Engineer: This site on the ribonuclease P protein component mixes hydrophobic side chains with many lysines and arginines. How does a binder cover the greasy parts while accommodating all that charge?

The target sequence is: MPGAAFGKNRRLLKSSDYTEVFDNNSVRVAHPNLLILSQPNGTETSRLGLVIGKKNVPTAVARNKIKRVVRETFRLTELPVAVDLVFLARKDLGKLSSAELAALIRQSWGRLTARLNKEINRDA

The starting minibinder, 77 residues long, is: EELFHISFPGEFVIIIRVLPLPDGRALVILAILYDDGRAETKSLVVPNDKPPIDLAAQVLRANGFDPGDNVEPIEIQ

Modelled complex:
């Protein structure tokens, strides 16, 4: 899809952006191999930050693959409200096959979407 | 400030912030993010007498968490 680029306006660029999400996340998705934290940002554009540590994902090849899959699937995902979010890789995420990784991450965006929709409907 | 993280699989992730203070101390904040959606915050002011990663480990231990060698910096991208 043209126009769905992952530019700087789609990224958390400062440590304060991360700490705001860490302190104030209202909707999260937890899985043994990943954690997604999110907070509505009051804008029209969602932004993504990544935490993919060497202890959880030991090889650089696996870390880079995870970064690409998360960024690409995030870019293509339409969330019902704009959020600042942090994706954290947990133990053994890098051991998943490429197909398993993509499926899990897409499923996680779906879980996030469902929880964001539920939060919006509660406030309506 | 410096940011770190550590994961305790099946239990929680802890985000650690180390903030130097003007008086030669550091404020260390633990954000404990439980898998079930609960969150808890703990903090401690300690002497700023070692690298931030070691202060993070020190405060984790003081709060009953065993960091081992698993505390990692968060890299901003």
């Amino acid at each position: 899809m043209p126009g769905a680029a992952f530019g700087k306006n789609r990224r958390l660029l400062k440590s304060s952006d991360y700490t705001e999400v860490f302190d104030n996340n209202s909707v999260r998705v937890a899985h043994p191999n990943l954690l997604i934290l999110s907070q509505p940002n009051g804008t029209e554009t969602s932004r993504l930050g990544l935490v993919i540590g060497k202890k959880n994902v030991p090889t650089a090849v696996a870390r880079n693959k995870i970064k690409r899959v998360v960024r690409e699937t995030f870019r293509l995902t339409e969330l019902p409200v704009a959020v600042d979010l942090v994706f954290l890789a947990r133990k053994d995420l890098g051991k998943l096959s490429s197909a398993e990784l993509a499926a899990l991450i897409r499923q996680s965006w779906g879980r996030l979407t469902a929880r964001l929709n539920k939060e919006i409907n509660r406030d309506a | 400030e410096e940011l770190f993280h550590i994961s305790f699989p099946g239990e929680f992730v802890i985000i650690i912030r180390v903030l130097p203070l003007p008086d030669g101390r550091a404020l260390v904040i633990l954000a404990i993010l439980y898998d079930d959606g609960r969150a808890e915050t703990k903090s401690l002011v300690v002497p700023n007498d070692k690298p931030p990663i070691d202060l993070a480990a020190q405060v984790l231990r003081a709060n009953g968490f065993d960091p081992g060698d698993n505390v990692e910096p968060i890299e901003i991208q």

Analyst: We can compare each mutant with the incumbent, the best design so far. All structures and binding effects here are computed predictions, not measurements.

Engineer: What do L44K and N63Y do to the binder?

Analyst: The mutant ranks about level with the start, which remains the incumbent. Position 44 is on the fourth strand and position 63 on the helix, and neither holds a lasting contact with the target before or after.

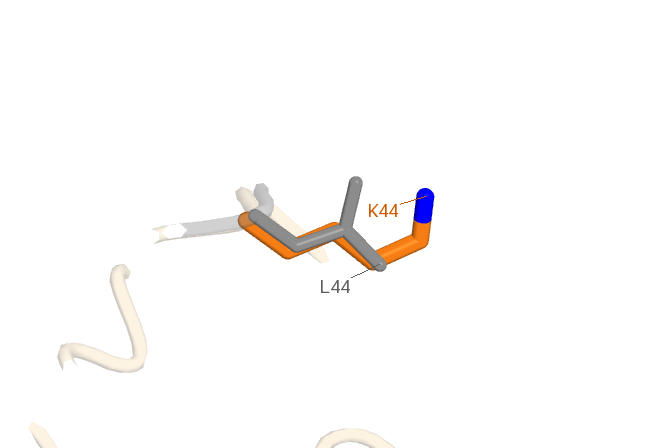
Binder substitution L44K, with the old side chain gray and the new one orange; target residues, blue in close-ups, are too distant to appear here. Here and below, any dashes link polar atoms that lie close in one sampled model; a bond that most other predictions lack is treated as absent in the text.

Engineer: And F8S with D35E?

Analyst: The ranking hardly moves, so neither is kept. On the first strand, binder Phe8 only grazes target Arg90, and serine gives that up. At loop position 35, glutamate preserves aspartate's salt bridge to the same arginine, suggesting that either acid can serve.

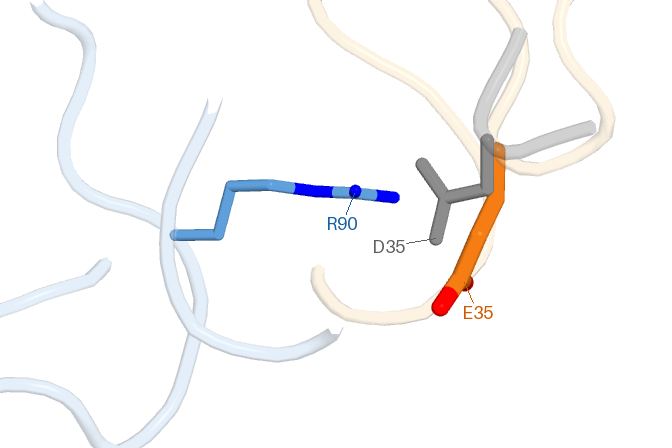
D35E beside target Arg90, with the old binder laid onto the new pose.

Engineer: What about F12I together with E72K?

Analyst: That ranks far worse, and no reliable bound arrangement emerges. In the incumbent, Phe12 on the second strand just brushes target Arg90. The binder's loop residue Glu72 lies against target Gly53, Lys54 and Lys55, hydrogen bonding to the backbone of both lysines. That makes E72K the likelier cause, though this pair cannot settle it.

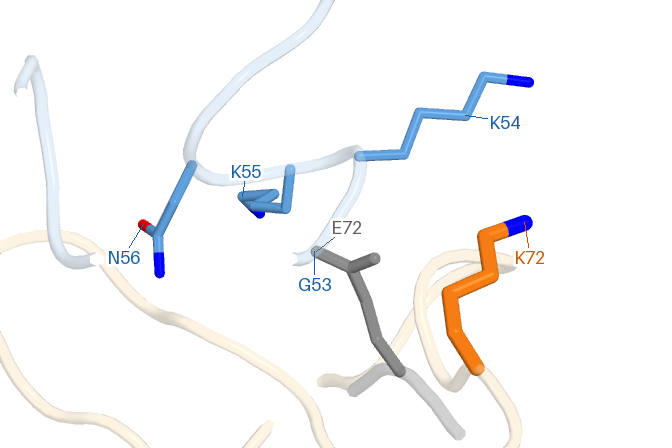
E72K with target Gly53, Lys54, Lys55 and Asn56.

Engineer: How does E72K fare alone?

Analyst: It also scores far below the incumbent, with no dependable placement, so it suffices to do the damage. A positive side chain beside the target's lysines is plausibly repelled.

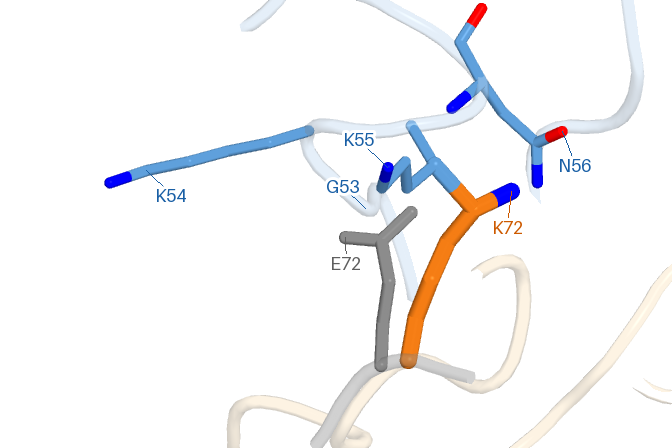
E72K at the target loop from Gly53 to Asn56.

Engineer: What happens with E1Y and L33D?

Analyst: The mutant is predicted to bind more weakly. At the binder's tip, Glu1 scarcely reaches target Thr19, whereas tyrosine hydrogen bonds to it and rests against it and Ser15. On the third strand, position 33 trades packing against target Leu37 for a salt bridge with Arg28. Losing hydrophobic cover may outweigh the new contacts, but the substitutions are not separated.

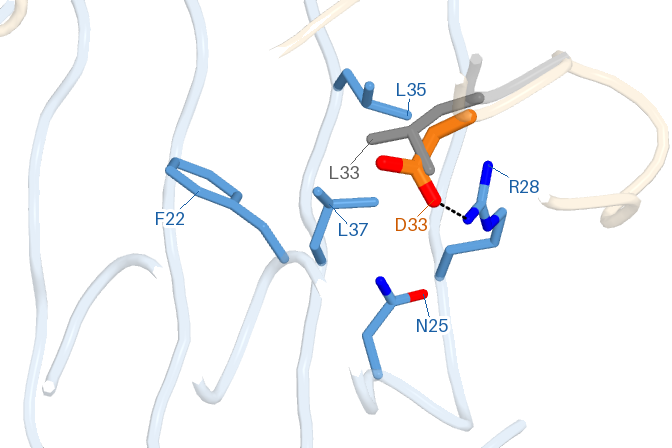
L33D among target Phe22, Asn25, Arg28, Leu35 and Leu37.

Engineer: And S7T, on the first strand?

Analyst: It is roughly a tie, and the start stays. Serine lightly touches target Asn56 and Arg90, while threonine packs and hydrogen bonds with Asn56. Other contacts come and go, including the loss of binder Pro9 against target Lys91, so the changes may cancel.

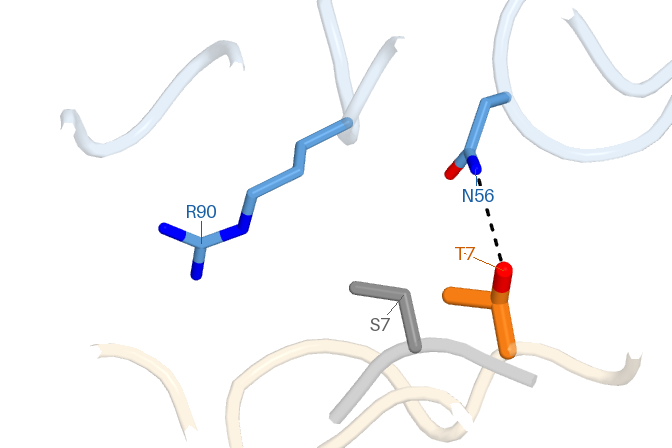
S7T near target Asn56 and Arg90.

Engineer: What does F12M give?

Analyst: It ranks better and becomes the incumbent. Where phenylalanine only skims target Arg90, Met12 hydrogen bonds to it through the binder's backbone. Binder Ser7 also gains a bond to that arginine, although some packing elsewhere is lost. Perhaps the flexible methionine lets the neighbouring backbone settle closer.

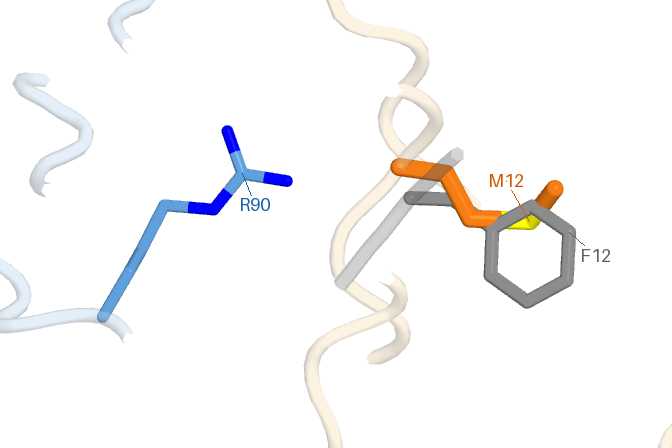
F12M next to target Arg90.

Engineer: With Met12 carried forward, how about I76P and Q77D?

Analyst: The pair scores below the incumbent. In the binder's tail, Ile76 lies against target Lys14, Ser15 and Tyr18; proline loses Ser15 and picks up Leu13. Asp77 turns a glancing contact with target Arg71 into a salt bridge. These contacts don't readily explain the decline, though proline may restrict the tail.

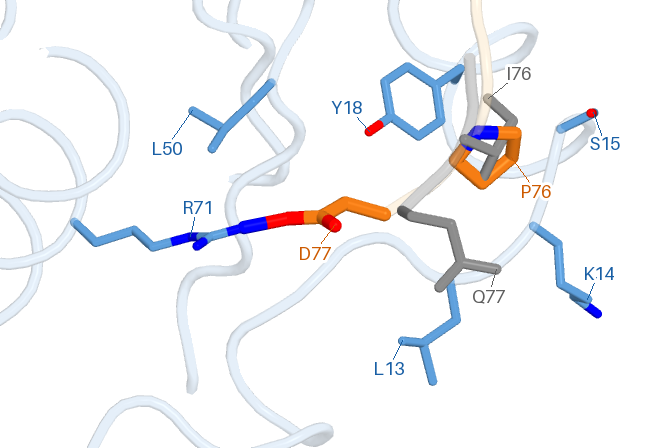
I76P and Q77D with target Leu13, Lys14, Ser15, Tyr18 and Arg71.

Engineer: What about N70A with E72D?

Analyst: Predicted binding is far weaker, with no trustworthy pose. The binder's loop residue Asn70 has only a marginal contact with target Lys55, while Glu72 bonds to the target backbone from Lys54 to Asn56. Aspartate is shorter and might hold its charge where it cannot be satisfied, but N70A could contribute too.

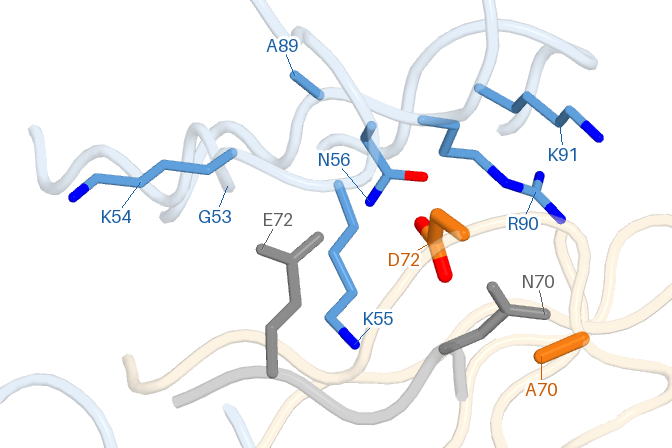
E72D and N70A laid onto the earlier pose, near target Gly53 to Asn56 and Ala89 to Lys91.

Engineer: And E72T by itself?

Analyst: It ranks about the same, so Glu72 stays. Threonine keeps the packing against target Gly53 and Lys55 without the hydrogen bonds. Neither those bonds nor a negative charge therefore seems essential. The position may mainly need a side chain that fits this loop and is not positive.

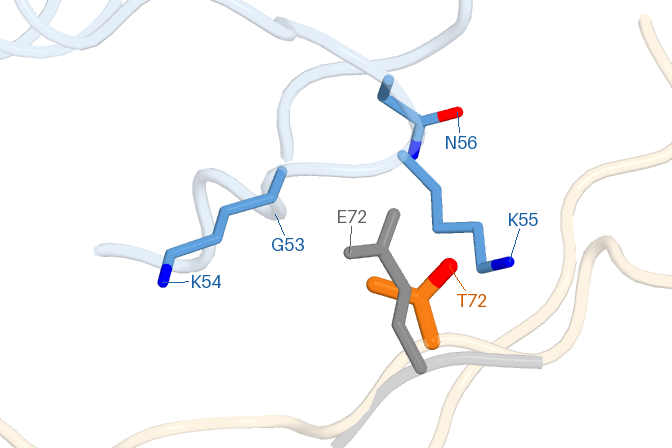
E72T beside target Gly53, Lys54, Lys55 and Asn56.

Engineer: How do L33H and E72R do together?

Analyst: They rank far worse, and the binder cannot be placed with confidence. Histidine puts a polar ring where leucine meets target Arg28 and Leu37. Arginine brings positive charge to the target's lysine-bearing loop, echoing E72K, although the blame cannot be divided here.

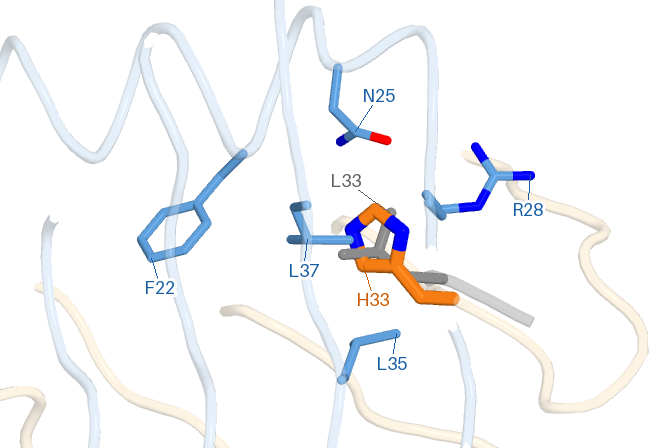
L33H with target Phe22, Asn25, Arg28, Leu35 and Leu37.

Engineer: What about R17S, on the second strand?

Analyst: It falls far below the incumbent, leaving no convincing complex. Binder Arg17 lies along target Thr19 and forms a salt bridge with Asp23. Serine presumably lacks the reach and charge to replace it. Even a largely basic target can have a local use for arginine.

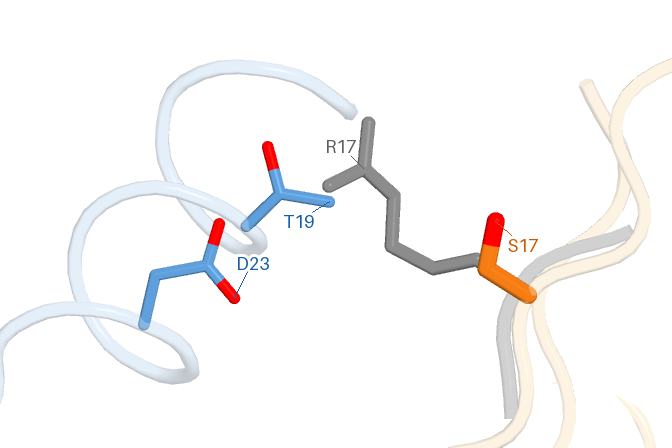
R17S laid onto the earlier pose, beside target Thr19 and Asp23.

Engineer: And A31F with G37P?

Analyst: This mutant scores above the incumbent and replaces it. On the third strand, Ala31 has no persistent contact, whereas phenylalanine reaches target Phe22. On the fourth, Gly37's backbone bond to target Arg28 gives way to proline's light touch on Arg28 and Ala30. The aromatic packing is an appealing explanation, but the pose also shifts, binder Ser7 and Met12 lose their bonds to target Arg90, and neither substitution appears alone.

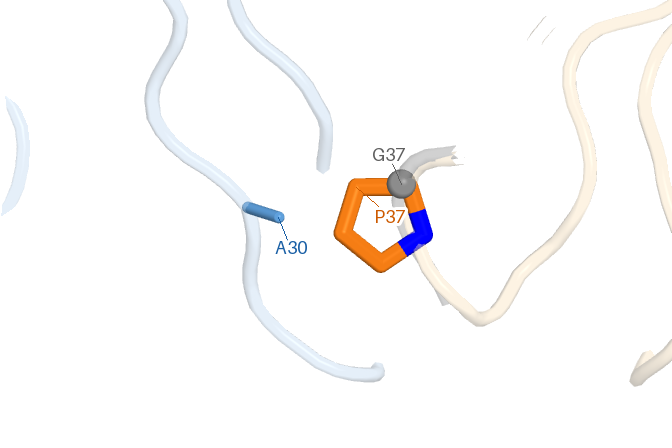
G37P near target Ala30, with the old binder laid onto the new pose.

Engineer: Keeping both, what does H5R do?

Analyst: It is predicted to bind far more weakly. On the first strand, arginine retains histidine's packing against target Val51 and adds a hydrogen bond to the backbone of Ala89. However, binder Pro9, Val13 and Asp35 lose contacts with target Lys55, Leu88 and Arg90, respectively. A long, positive side chain may disturb the surrounding fit, though the contacts hardly explain so large a drop.

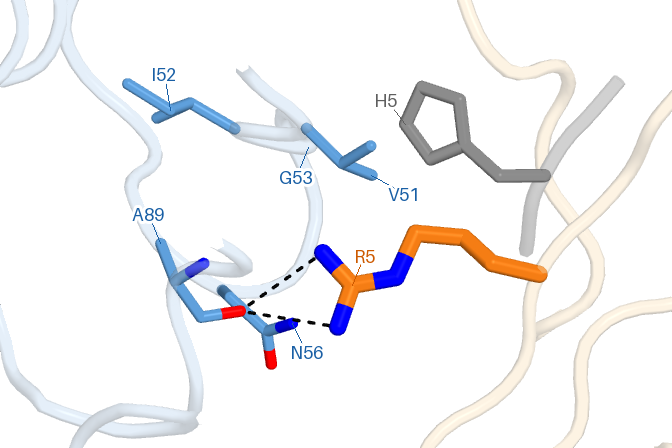
H5R among target Val51, Ile52, Gly53, Asn56 and Ala89.

Engineer: How about P9N?

Analyst: That ranks worse. In its binder loop, Pro9 nestles against target Lys55, Asn56 and Lys91, while asparagine maintains no contact. The ring probably supplies both a packing surface and a useful restraint on the loop.

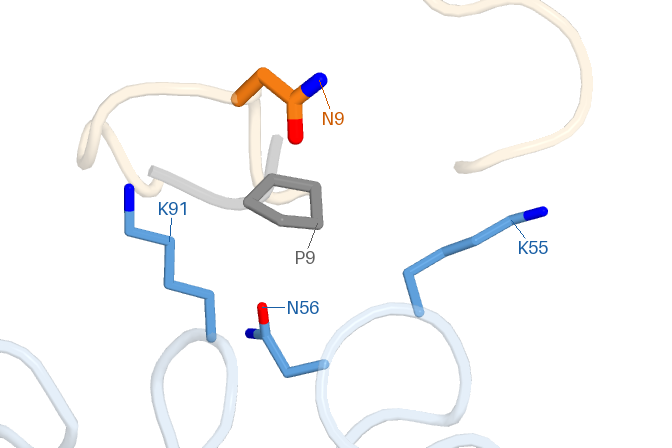
P9N with target Lys55, Asn56 and Lys91.

Engineer: What comes of S7D with L33F?

Analyst: The mutant is predicted to bind more tightly, and both are kept. Binder Ser7 hydrogen bonds to target Asn56; aspartate instead lies against Arg90, forms a salt bridge with it and bonds to the backbone of Lys91. Binder Phe33 retains leucine's contacts with target Leu35 and Leu37 and extends to Arg28. Charge pairing and broader hydrophobic cover could both help, but their shares are unknown.

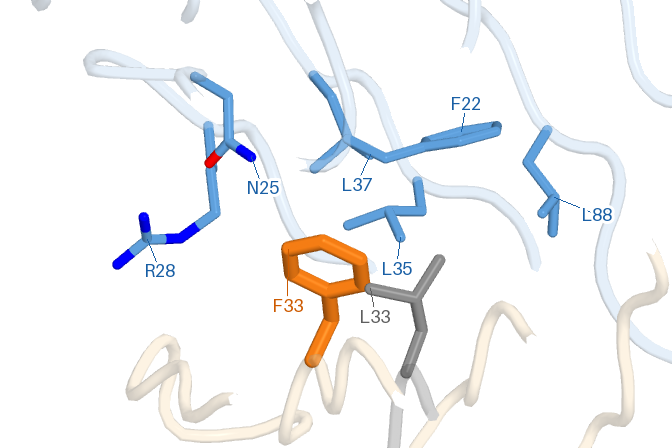
L33F among target Phe22, Asn25, Arg28, Leu35, Leu37 and Leu88.

Engineer: Which design ranks best overall?

Analyst: The one carrying S7D, F12M, A31F, L33F and G37P. It ranks far better than the start, and its interface is predicted with confidence.

Its sequence is: EELFHIDFPGEMVIIIRVLPLPDGRALVILFIFYDDPRAETKSLVVPNDKPPIDLAAQVLRANGFDPGDNVEPIEIQ

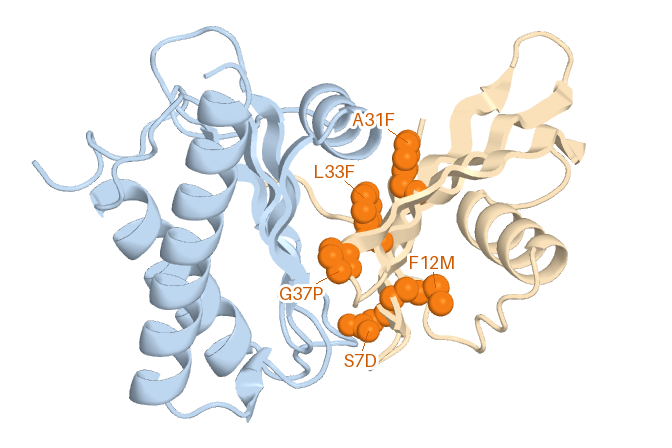
The whole final complex, with the target pale blue, the binder pale orange and side chains that differ from the start as orange spheres.

Engineer: So what does this target want from a binder?

Analyst: The predictions favor hydrophobic strands with locally matched charges around them. Binder Ile15 and Phe31 cover target Phe22, while binder Val13 and Phe33 cover the target's Leu35, Leu37 and Leu88 patch. The binder's Ile74 and Ile76 extend that cover around target Tyr18.

Facing target Arg90, the favored design has acids at positions 7 and 35 and methionine at 12. It keeps histidine at 5, proline at 9 and arginine at 17, although that arginine's final contact is with target Thr19, without the earlier salt bridge. Position 72 accepts glutamate or threonine. The substitutions at 31 and 37, and those at 7 and 33, are supported only as pairs.

The predictions argue against arginine at 5, positive charge at 72, asparagine at 9 and serine at 17. More tentatively, they disfavor polar residues at 33, aspartate at 72 and the Pro76 and Asp77 tail. An added salt bridge or hydrogen bond is no assurance of tighter predicted binding, so weigh it against the packing it displaces.